The binder covers a largely hydrophobic patch of β-strands on the chemotaxis protein CheW from Lentibacillus, together with the loops and helical residues at its rim. Every binding outcome and structure described here comes from a model rather than from measurement.

Target sequence: MDEMIKVIVCQLDNQTYGVDVQHVLSIEEMTSLTPVPKASEFIKGILYLRGDMIPVIDLKERLEIRGQKNASTQRIVIVMLDDVQAGFIVDAATDVIDIETSTIEEAPELLGSIDKTFIQGVAKRENDILILLDLVKVLNFEETNEVKQLEEDLSEAQETN

Starting minibinder: NEKERQLRQLFRLYLFFFRAMLSSFYKKIDDDDDEEEIEEFLEELEEFIEFFREIYEEIMNNQ

A model of the two together, with the target as the first chain:
């Protein structure tokens, strides 16, 4: 039995990407965000939405896609992944389509400048190729034992000061 | 109840930004003589903590 997933079609620069609707809570108009001091460049700030505090990421910057800075069609796609809310700025959110999971293929080695780790797979459509994003990987900044050890060391240094 | 929910959100938000900050710092550090980078990181961390402390105080005072 073939499984189907619903995917939101998003634009990042001149390329079409897909985001699994299952994780999407809403699509919001672009608005001003509360900046966070010393945040990474791809993290644009905090969106206060209906009583929630949601971190917002510029998806093009996170994926290191070069593109135009301002688009009047920009939207914030709000997602929930394992109790983590986050917003993703996209250049446009244009359609919702059904994709048969059996037609999803591994991303090819040469897929432009995008790091393959952010890609769940590629789905062929009649007129184009849809790149499916792995939102778990997009939200995972780094996992190393060295980072965890540094956190412990810095906590001890603050205490002695 | 609502205050408790907001505080859990604040903590998750703090961790979200803190992990990104650590990742950026780790890319800068390369050997044992990075005392200047560590000191700068600690200064940035103080600003970061103060930002989230102000949000914490807002939650505790407005409910």
């Amino acid at each position: 039995m073939d499984e189907m997933i619903k995917v939101i079609v998003c634009q990042l620069d001149n390329q079409t990407y897909g985001v699994d609707v299952q994780h999407v809570l809403s699509i919001e108009e672009m608005t001003s965000l509360t900046p966070v001091p010393k945040a990474s460049e791809f993290i644009k700030g905090i969106l206060y939405l209906r009583g929630d505090m949601i971190p917002v990421i510029d998806l093009k910057e996170r994926l290191e896609i070069r593109g135009q800075k301002n688009a009047s069609t920009q939207r914030i796609v709000i997602v929930m992944l394992d109790d983590v809310q986050a917003g993703f700025i996209v250049d446009a959110a244009t359609d919702v389509i059904d994709i048969e999971t059996s037609t999803i293929e591994e991303a090819p080695e040469l897929l432009g400048s995008i790091d393959k780790t952010f890609i769940q797979g590629v789905a062929k459509r009649e007129n184009d190729i849809l790149i499916l994003l792995d939102l778990v990987k997009v939200l995972n900044f780094e996992e190393t034992n060295e980072v965890k050890q540094l956190e412990e060391d810095l906590s001890e240094a603050q205490e002695t000061n | 109840n609502e205050k408790e929910r907001q505080l859990r959100q604040l903590f998750r938000l703090y961790l979200f930004f803190f992990r990104a900050m650590l990742s950026s710092f780790y890319k800068k550090i390369d050997d044992d003589d990075d005392e200047e980078e560590i000191e700068e990181f600690l200064e940035e961390l103080e600003e970061f903590i103060e930002f989230f402390r102000e949000i914490y105080e807002e939650i505790m005072n407005n409910q």

The binder has two helices. In helix 1, Leu13, Phe16 and Phe17 lie across target residues including Ile43, Ile46 and Pro55, while Arg5 and Gln9 make polar contacts with target Gly51, Asp52 and Met53. Helix 2 rests against the target loop bearing Val36, Pro37 and Lys38. Each variant carries one mutation and is compared with the incumbent, the best design so far.

## Variant 1: Y56E

The binder bearing Y56E is predicted to stick to the target better than the starting design. Neither tyrosine nor glutamate at this helix 2 position touches the target steadily. Binder Leu10 gains packing against target Met53, but the contacts do not show why. This variant becomes the incumbent.

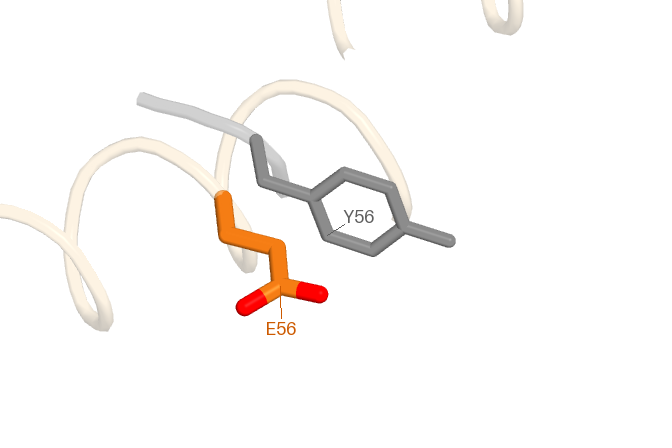
Y56E, with the old side chain gray and the new one orange; target residues, blue in these close-ups, are too distant to appear. Throughout, dashed lines are the polar contacts of just the one model drawn; a bond that most other predictions lack is treated as absent in the text.

## Variant 2: E47W

Once E47W is introduced, the modelled interaction weakens. Glu47, in helix 2, packs against target Lys38 and forms a salt bridge with it. Tryptophan finds no lasting contact, and binder Phe52 loses touch with target Val36. An acid appears to suit this lysine better than a large neutral ring, and Glu47 stays.

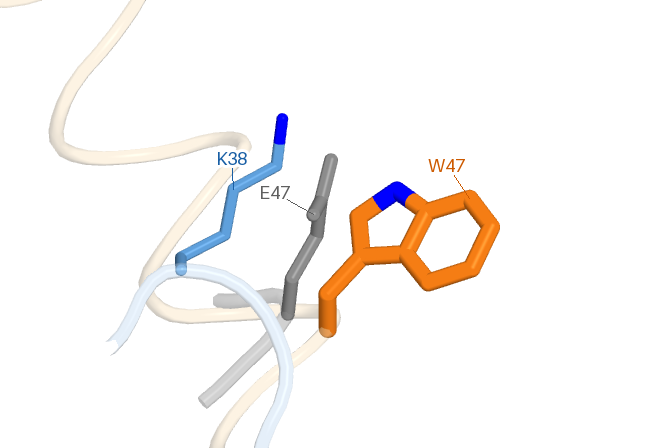
E47W beside target Lys38.

## Variant 3: E44D

Adding E44D should make binding tighter. Glu44, a turn earlier in helix 2, only packs against target Lys38, whereas aspartate also forms a salt bridge. The charge is unchanged, so the shorter side chain probably positions its carboxylate better. The incumbent is now Y56E/E44D.

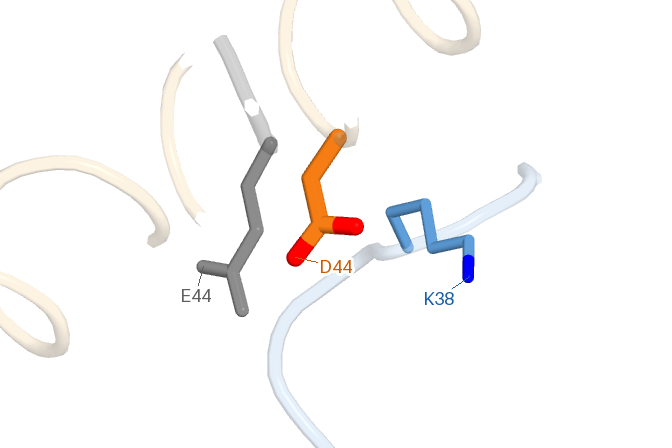
E44D beside target Lys38.

## Variant 4: L13F

Judged against the incumbent, L13F greatly diminishes predicted binding. Leu13, in helix 1, nestles against target Ile46, Met53 and Pro55. With phenylalanine, the binder can no longer be placed reliably on the target. The rigid ring may be too bulky for this site, and the mutation is discarded.

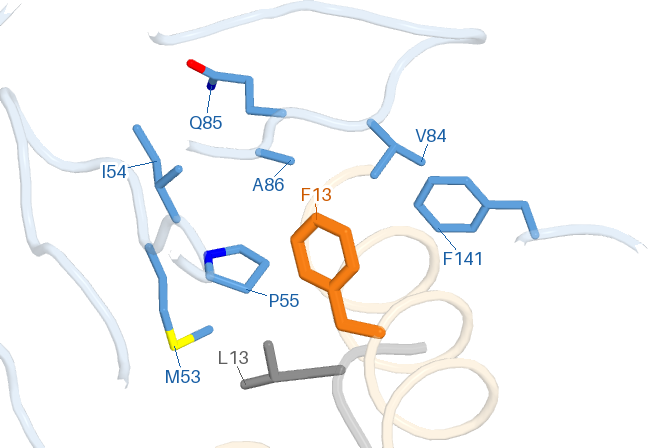
L13F among target Met53, Ile54, Pro55, Val84 and neighboring residues.

## Variant 5: L13A

With L13A introduced, computed affinity falls sharply, and again no trustworthy arrangement of the complex emerges. A methyl group presumably cannot fill the space leucine occupies against target Ile46, Met53 and Pro55. Since both a larger and a smaller residue fare badly, the site seems to demand a close fit. Leu13 remains.

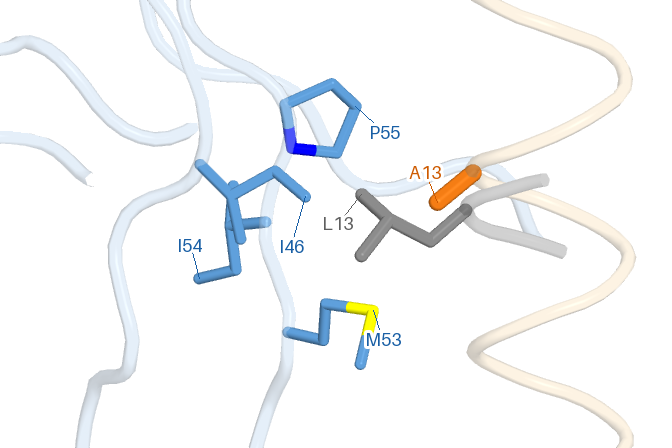
L13A with target Ile46, Met53, Ile54 and Pro55.

## Variant 6: A20L

Under A20L, predicted binding is far worse. Ala20, in helix 1, makes a backbone hydrogen bond to target Ser40 and packs against Ile43 and Phe141. Leucine keeps Ile43 and reaches Phe42, but gives up the hydrogen bond and Phe141. Binder Phe16 and Phe17 also lose contacts, suggesting that the added bulk displaces the helix. Alanine is retained.

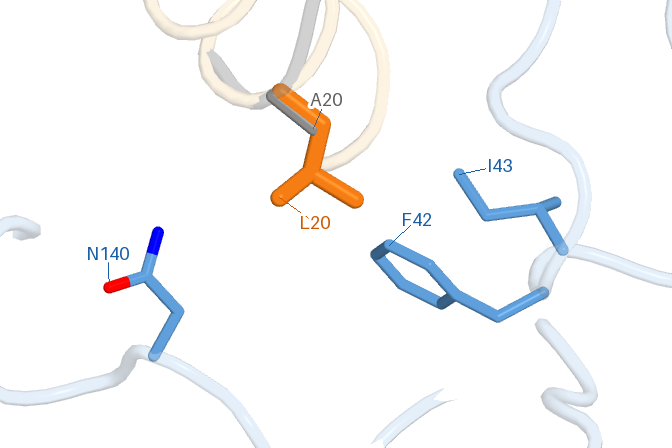
A20L near target Phe42, Ile43 and Asn140, with the old binder superimposed on the new pose.

## Variant 7: R12F

The binder bearing R12F is expected to hold the target far less well than the incumbent. Arg12, in helix 1, only grazes target Asp83. Phenylalanine packs against target Pro55 and Val84, but binder Phe16 loses Val84 and Ala86, and Gln9 loses its packing on Met53. The new ring may compete with Phe16 for the same surface, and it also removes a positive charge near an acid. Arg12 stays.

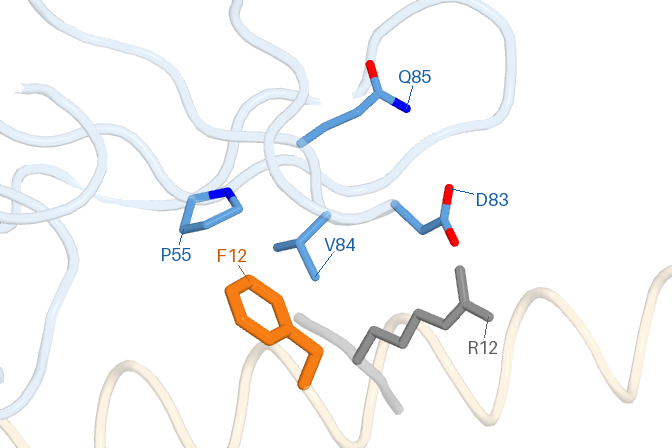
R12F with target Pro55, Asp83, Val84 and Gln85.

## Variant 8: L10F

Once L10F is introduced, the predicted interaction weakens. Leu10, in helix 1, rests on target Met53, which phenylalanine hardly reaches despite its size. Shape seems to matter more here than hydrophobic area, and leucine is kept.

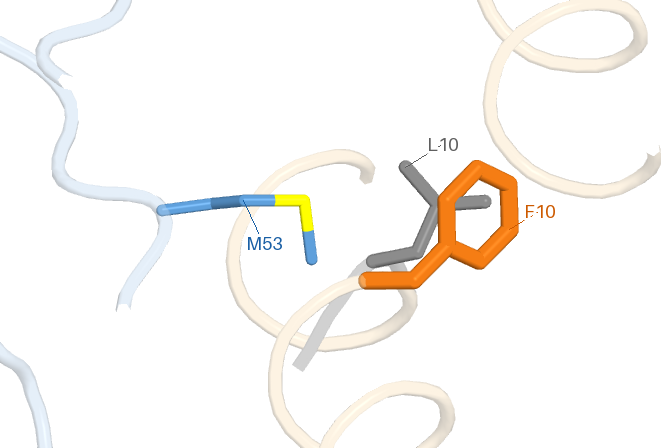
L10F beside target Met53.

## Variant 9: F52V

Adding F52V should make binding weaker. Phe52, in helix 2, packs against target Val36, a contact that the shorter valine cannot sustain. Binder Gln9 and Leu10 also lose their packing on target Met53, and binder Lys27 comes close to the similarly charged target Arg62. Such scattered changes suggest that Phe52 helps seat the whole binder, and the incumbent stands.

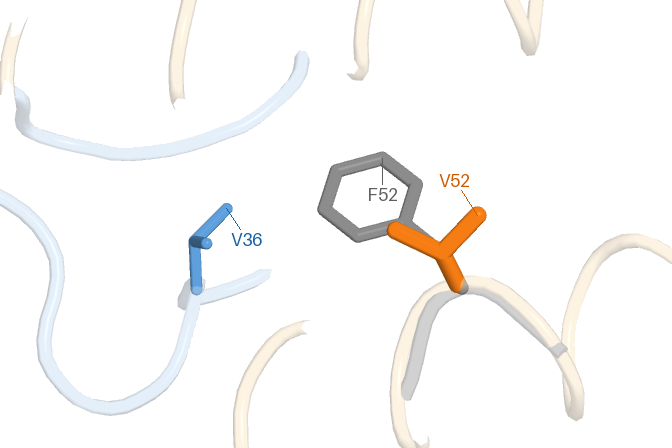
F52V beside target Val36.

## Variant 10: R19L

Judged against the incumbent, R19L reduces modelled binding. Arg19, in helix 1, forms a salt bridge with target Glu151, while leucine packs against Val147 instead. The hydrophobic contact apparently does not repay the loss of charge pairing in this acidic stretch of the target, so Arg19 remains.

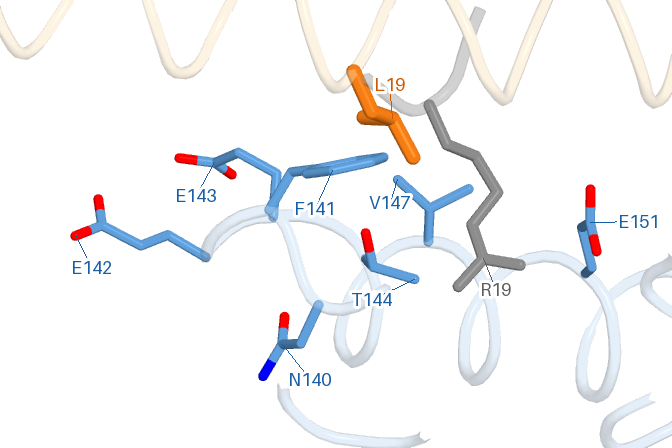
R19L near target Phe141, Glu142, Val147, Glu151 and neighboring residues.

## Variant 11: L13M

With L13M introduced, predicted affinity falls, though less than with phenylalanine or alanine. Methionine preserves leucine's contacts with target Ile46, Met53 and Pro55. However, binder Phe16 loses target Ile43, and Phe17 loses Ala39 and Gly45. A residue of similar volume can evidently occupy the site, but leucine's branched shape may seat the helix better. The mutation is dropped.

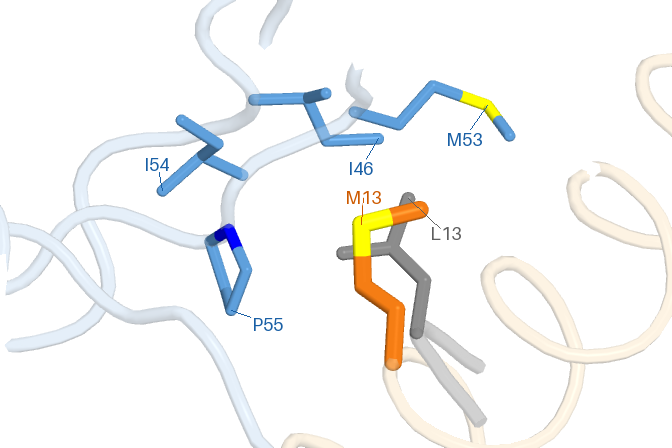
L13M with target Ile46, Met53, Ile54 and Pro55.

## Variant 12: A20H

Under A20H, computed binding is worse. Histidine keeps the backbone hydrogen bond to target Ser40 and the packing on Ile43, but trades Phe141 for Phe42. Binder Phe16 loses target Val84, Ala86 and Leu139. As with leucine, a larger side chain seems to disturb its neighbors, although the surviving hydrogen bond may explain the smaller penalty. Ala20 stays.

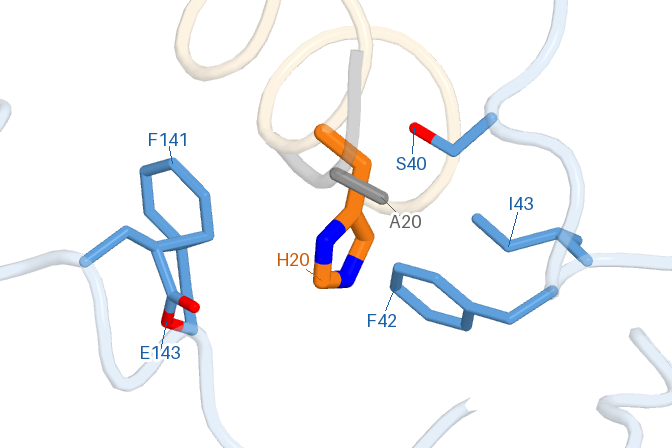
A20H with target Ser40, Phe42, Ile43, Phe141 and Glu143.

## Variant 13: S24D

The binder bearing S24D is predicted to grip the target better than the incumbent. Ser24, in helix 1, only brushes target Ser40, whereas aspartate forms a hydrogen bond with it. The carboxylate reaches farther and is a good acceptor, which plausibly accounts for the gain. The incumbent becomes Y56E/E44D/S24D.

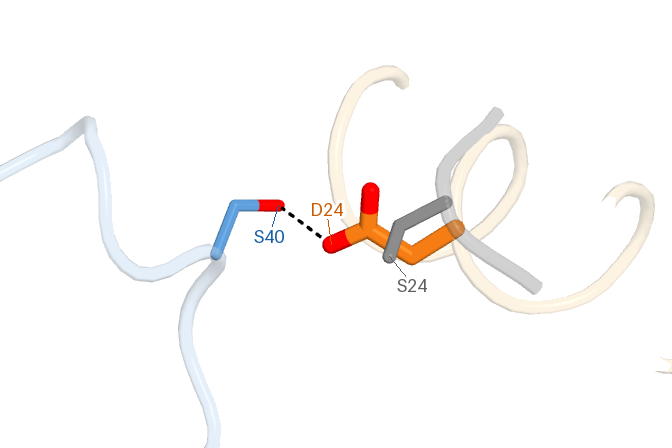
S24D beside target Ser40.

## Variant 14: F17E

Once F17E is introduced, the modelled interaction weakens greatly. Phe17, in helix 1, packs against target Val36, Ala39, Ile43, Gly45, Ile46 and Pro55, of which glutamate keeps only Ile43. Binder Arg5 also loses its hydrogen bond to the backbone of target Gly51. A charge is probably costly in this nonpolar hollow, and the variant is set aside.

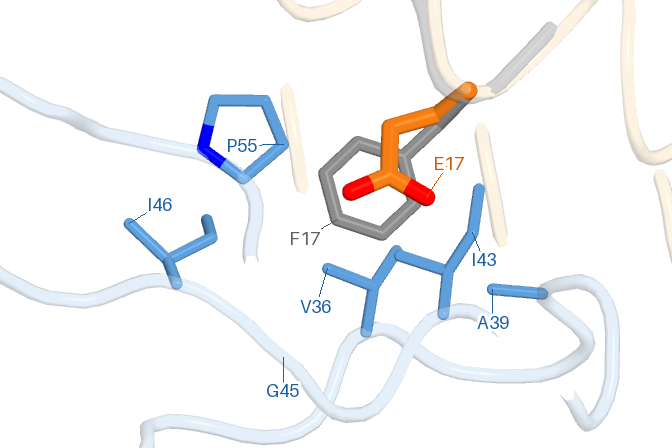
F17E among target Val36, Ala39, Ile43, Gly45, Ile46 and Pro55.

## Variant 15: R53K

Adding R53K should leave binding about the same. Neither arginine nor lysine at this helix 2 position makes steady contact with the target, and the exchange conserves the positive charge. The incumbent keeps Arg53.

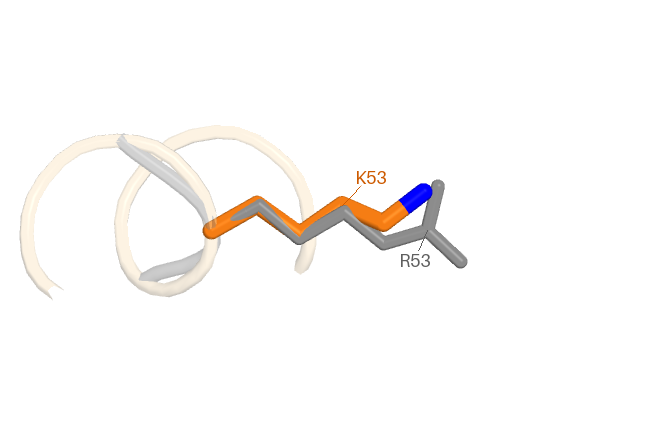
R53K, with the old binder superimposed on the new pose and no target residue near enough to show.

## Variant 16: F17M

Judged against the incumbent, F17M brings little change in predicted binding. Methionine still packs against target Val36, Ile43 and Pro55, though not Ala39, Gly45 or Ile46. Set beside the glutamate result, this suggests that the site needs a sizeable hydrophobic side chain, but not necessarily an aromatic one. With no clear gain, Phe17 stays.

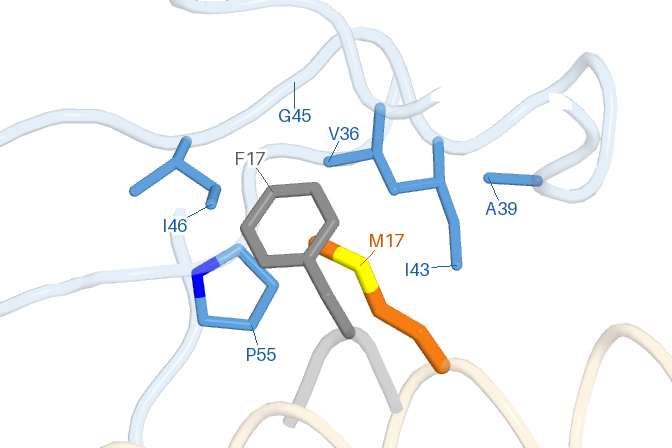
F17M among target Val36, Ala39, Ile43, Gly45, Ile46 and Pro55.

## Variant 17: F52R

With F52R introduced, computed affinity drops steeply. Arginine, like valine, fails to keep the contact with target Val36. Binder Leu10 loses target Met53, and Phe17 loses Ala39 and Gly45, although Arg19 gains a salt bridge to target Glu142. Placing a charge at this hydrophobic position may explain why arginine fares worse than valine. The mutation is not carried forward.

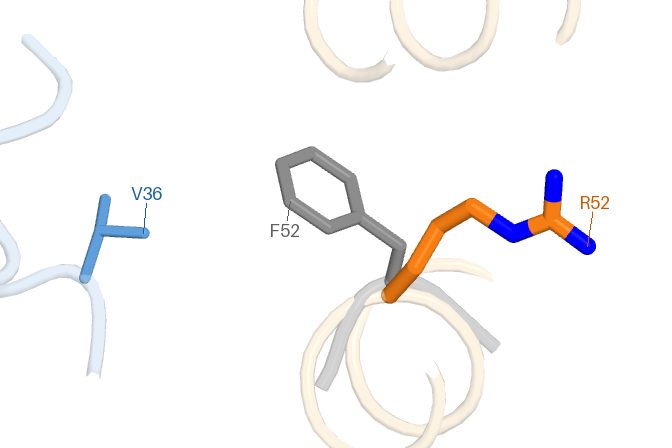
F52R beside target Val36.

## The resulting design

The best design is Y56E/E44D/S24D. It is predicted to bind far better than the starting minibinder, and its interface is modelled with confidence.

Final sequence: NEKERQLRQLFRLYLFFFRAMLSDFYKKIDDDDDEEEIEEFLEDLEEFIEFFREIEEEIMNNQ

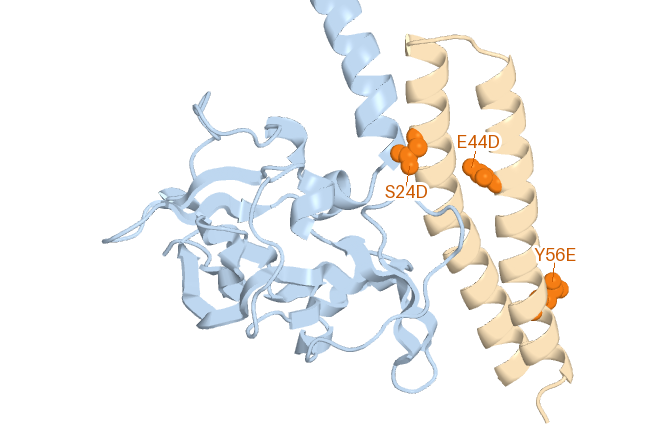
The final complex, with the target pale blue, the binder pale orange and the side chains changed by Y56E/E44D/S24D as orange spheres.

The predictions favor a closely fitted hydrophobic center on helix 1. Binder position 13 prefers leucine against target Ile46, Met53 and Pro55, and position 17 accepts phenylalanine or methionine. Leu10 suits target Met53, and position 20 does best as a small alanine. Phe16, never mutated, spans the target from Ile43 to Phe141. On helix 2, Phe48, Phe51 and Phe52 cover target Val36, and Phe52 outperforms both replacements tried.

At the rim, the predictions favor matched polar partners: binder Asp44 and Glu47 for target Lys38, Asp24 for target Ser40, and arginines at positions 12 and 19 near target acids. The untested Arg5 and Gln9 continue to engage target Gly51, Asp52 and Met53. Glu56 is also preferred, for reasons the contacts leave open. The changes to avoid are extra bulk at binder positions 10, 13 and 20, smaller side chains at 13 and 52, charges in place of Phe17 or Phe52, and hydrophobic replacements for the charged residues at 12, 19 and 47.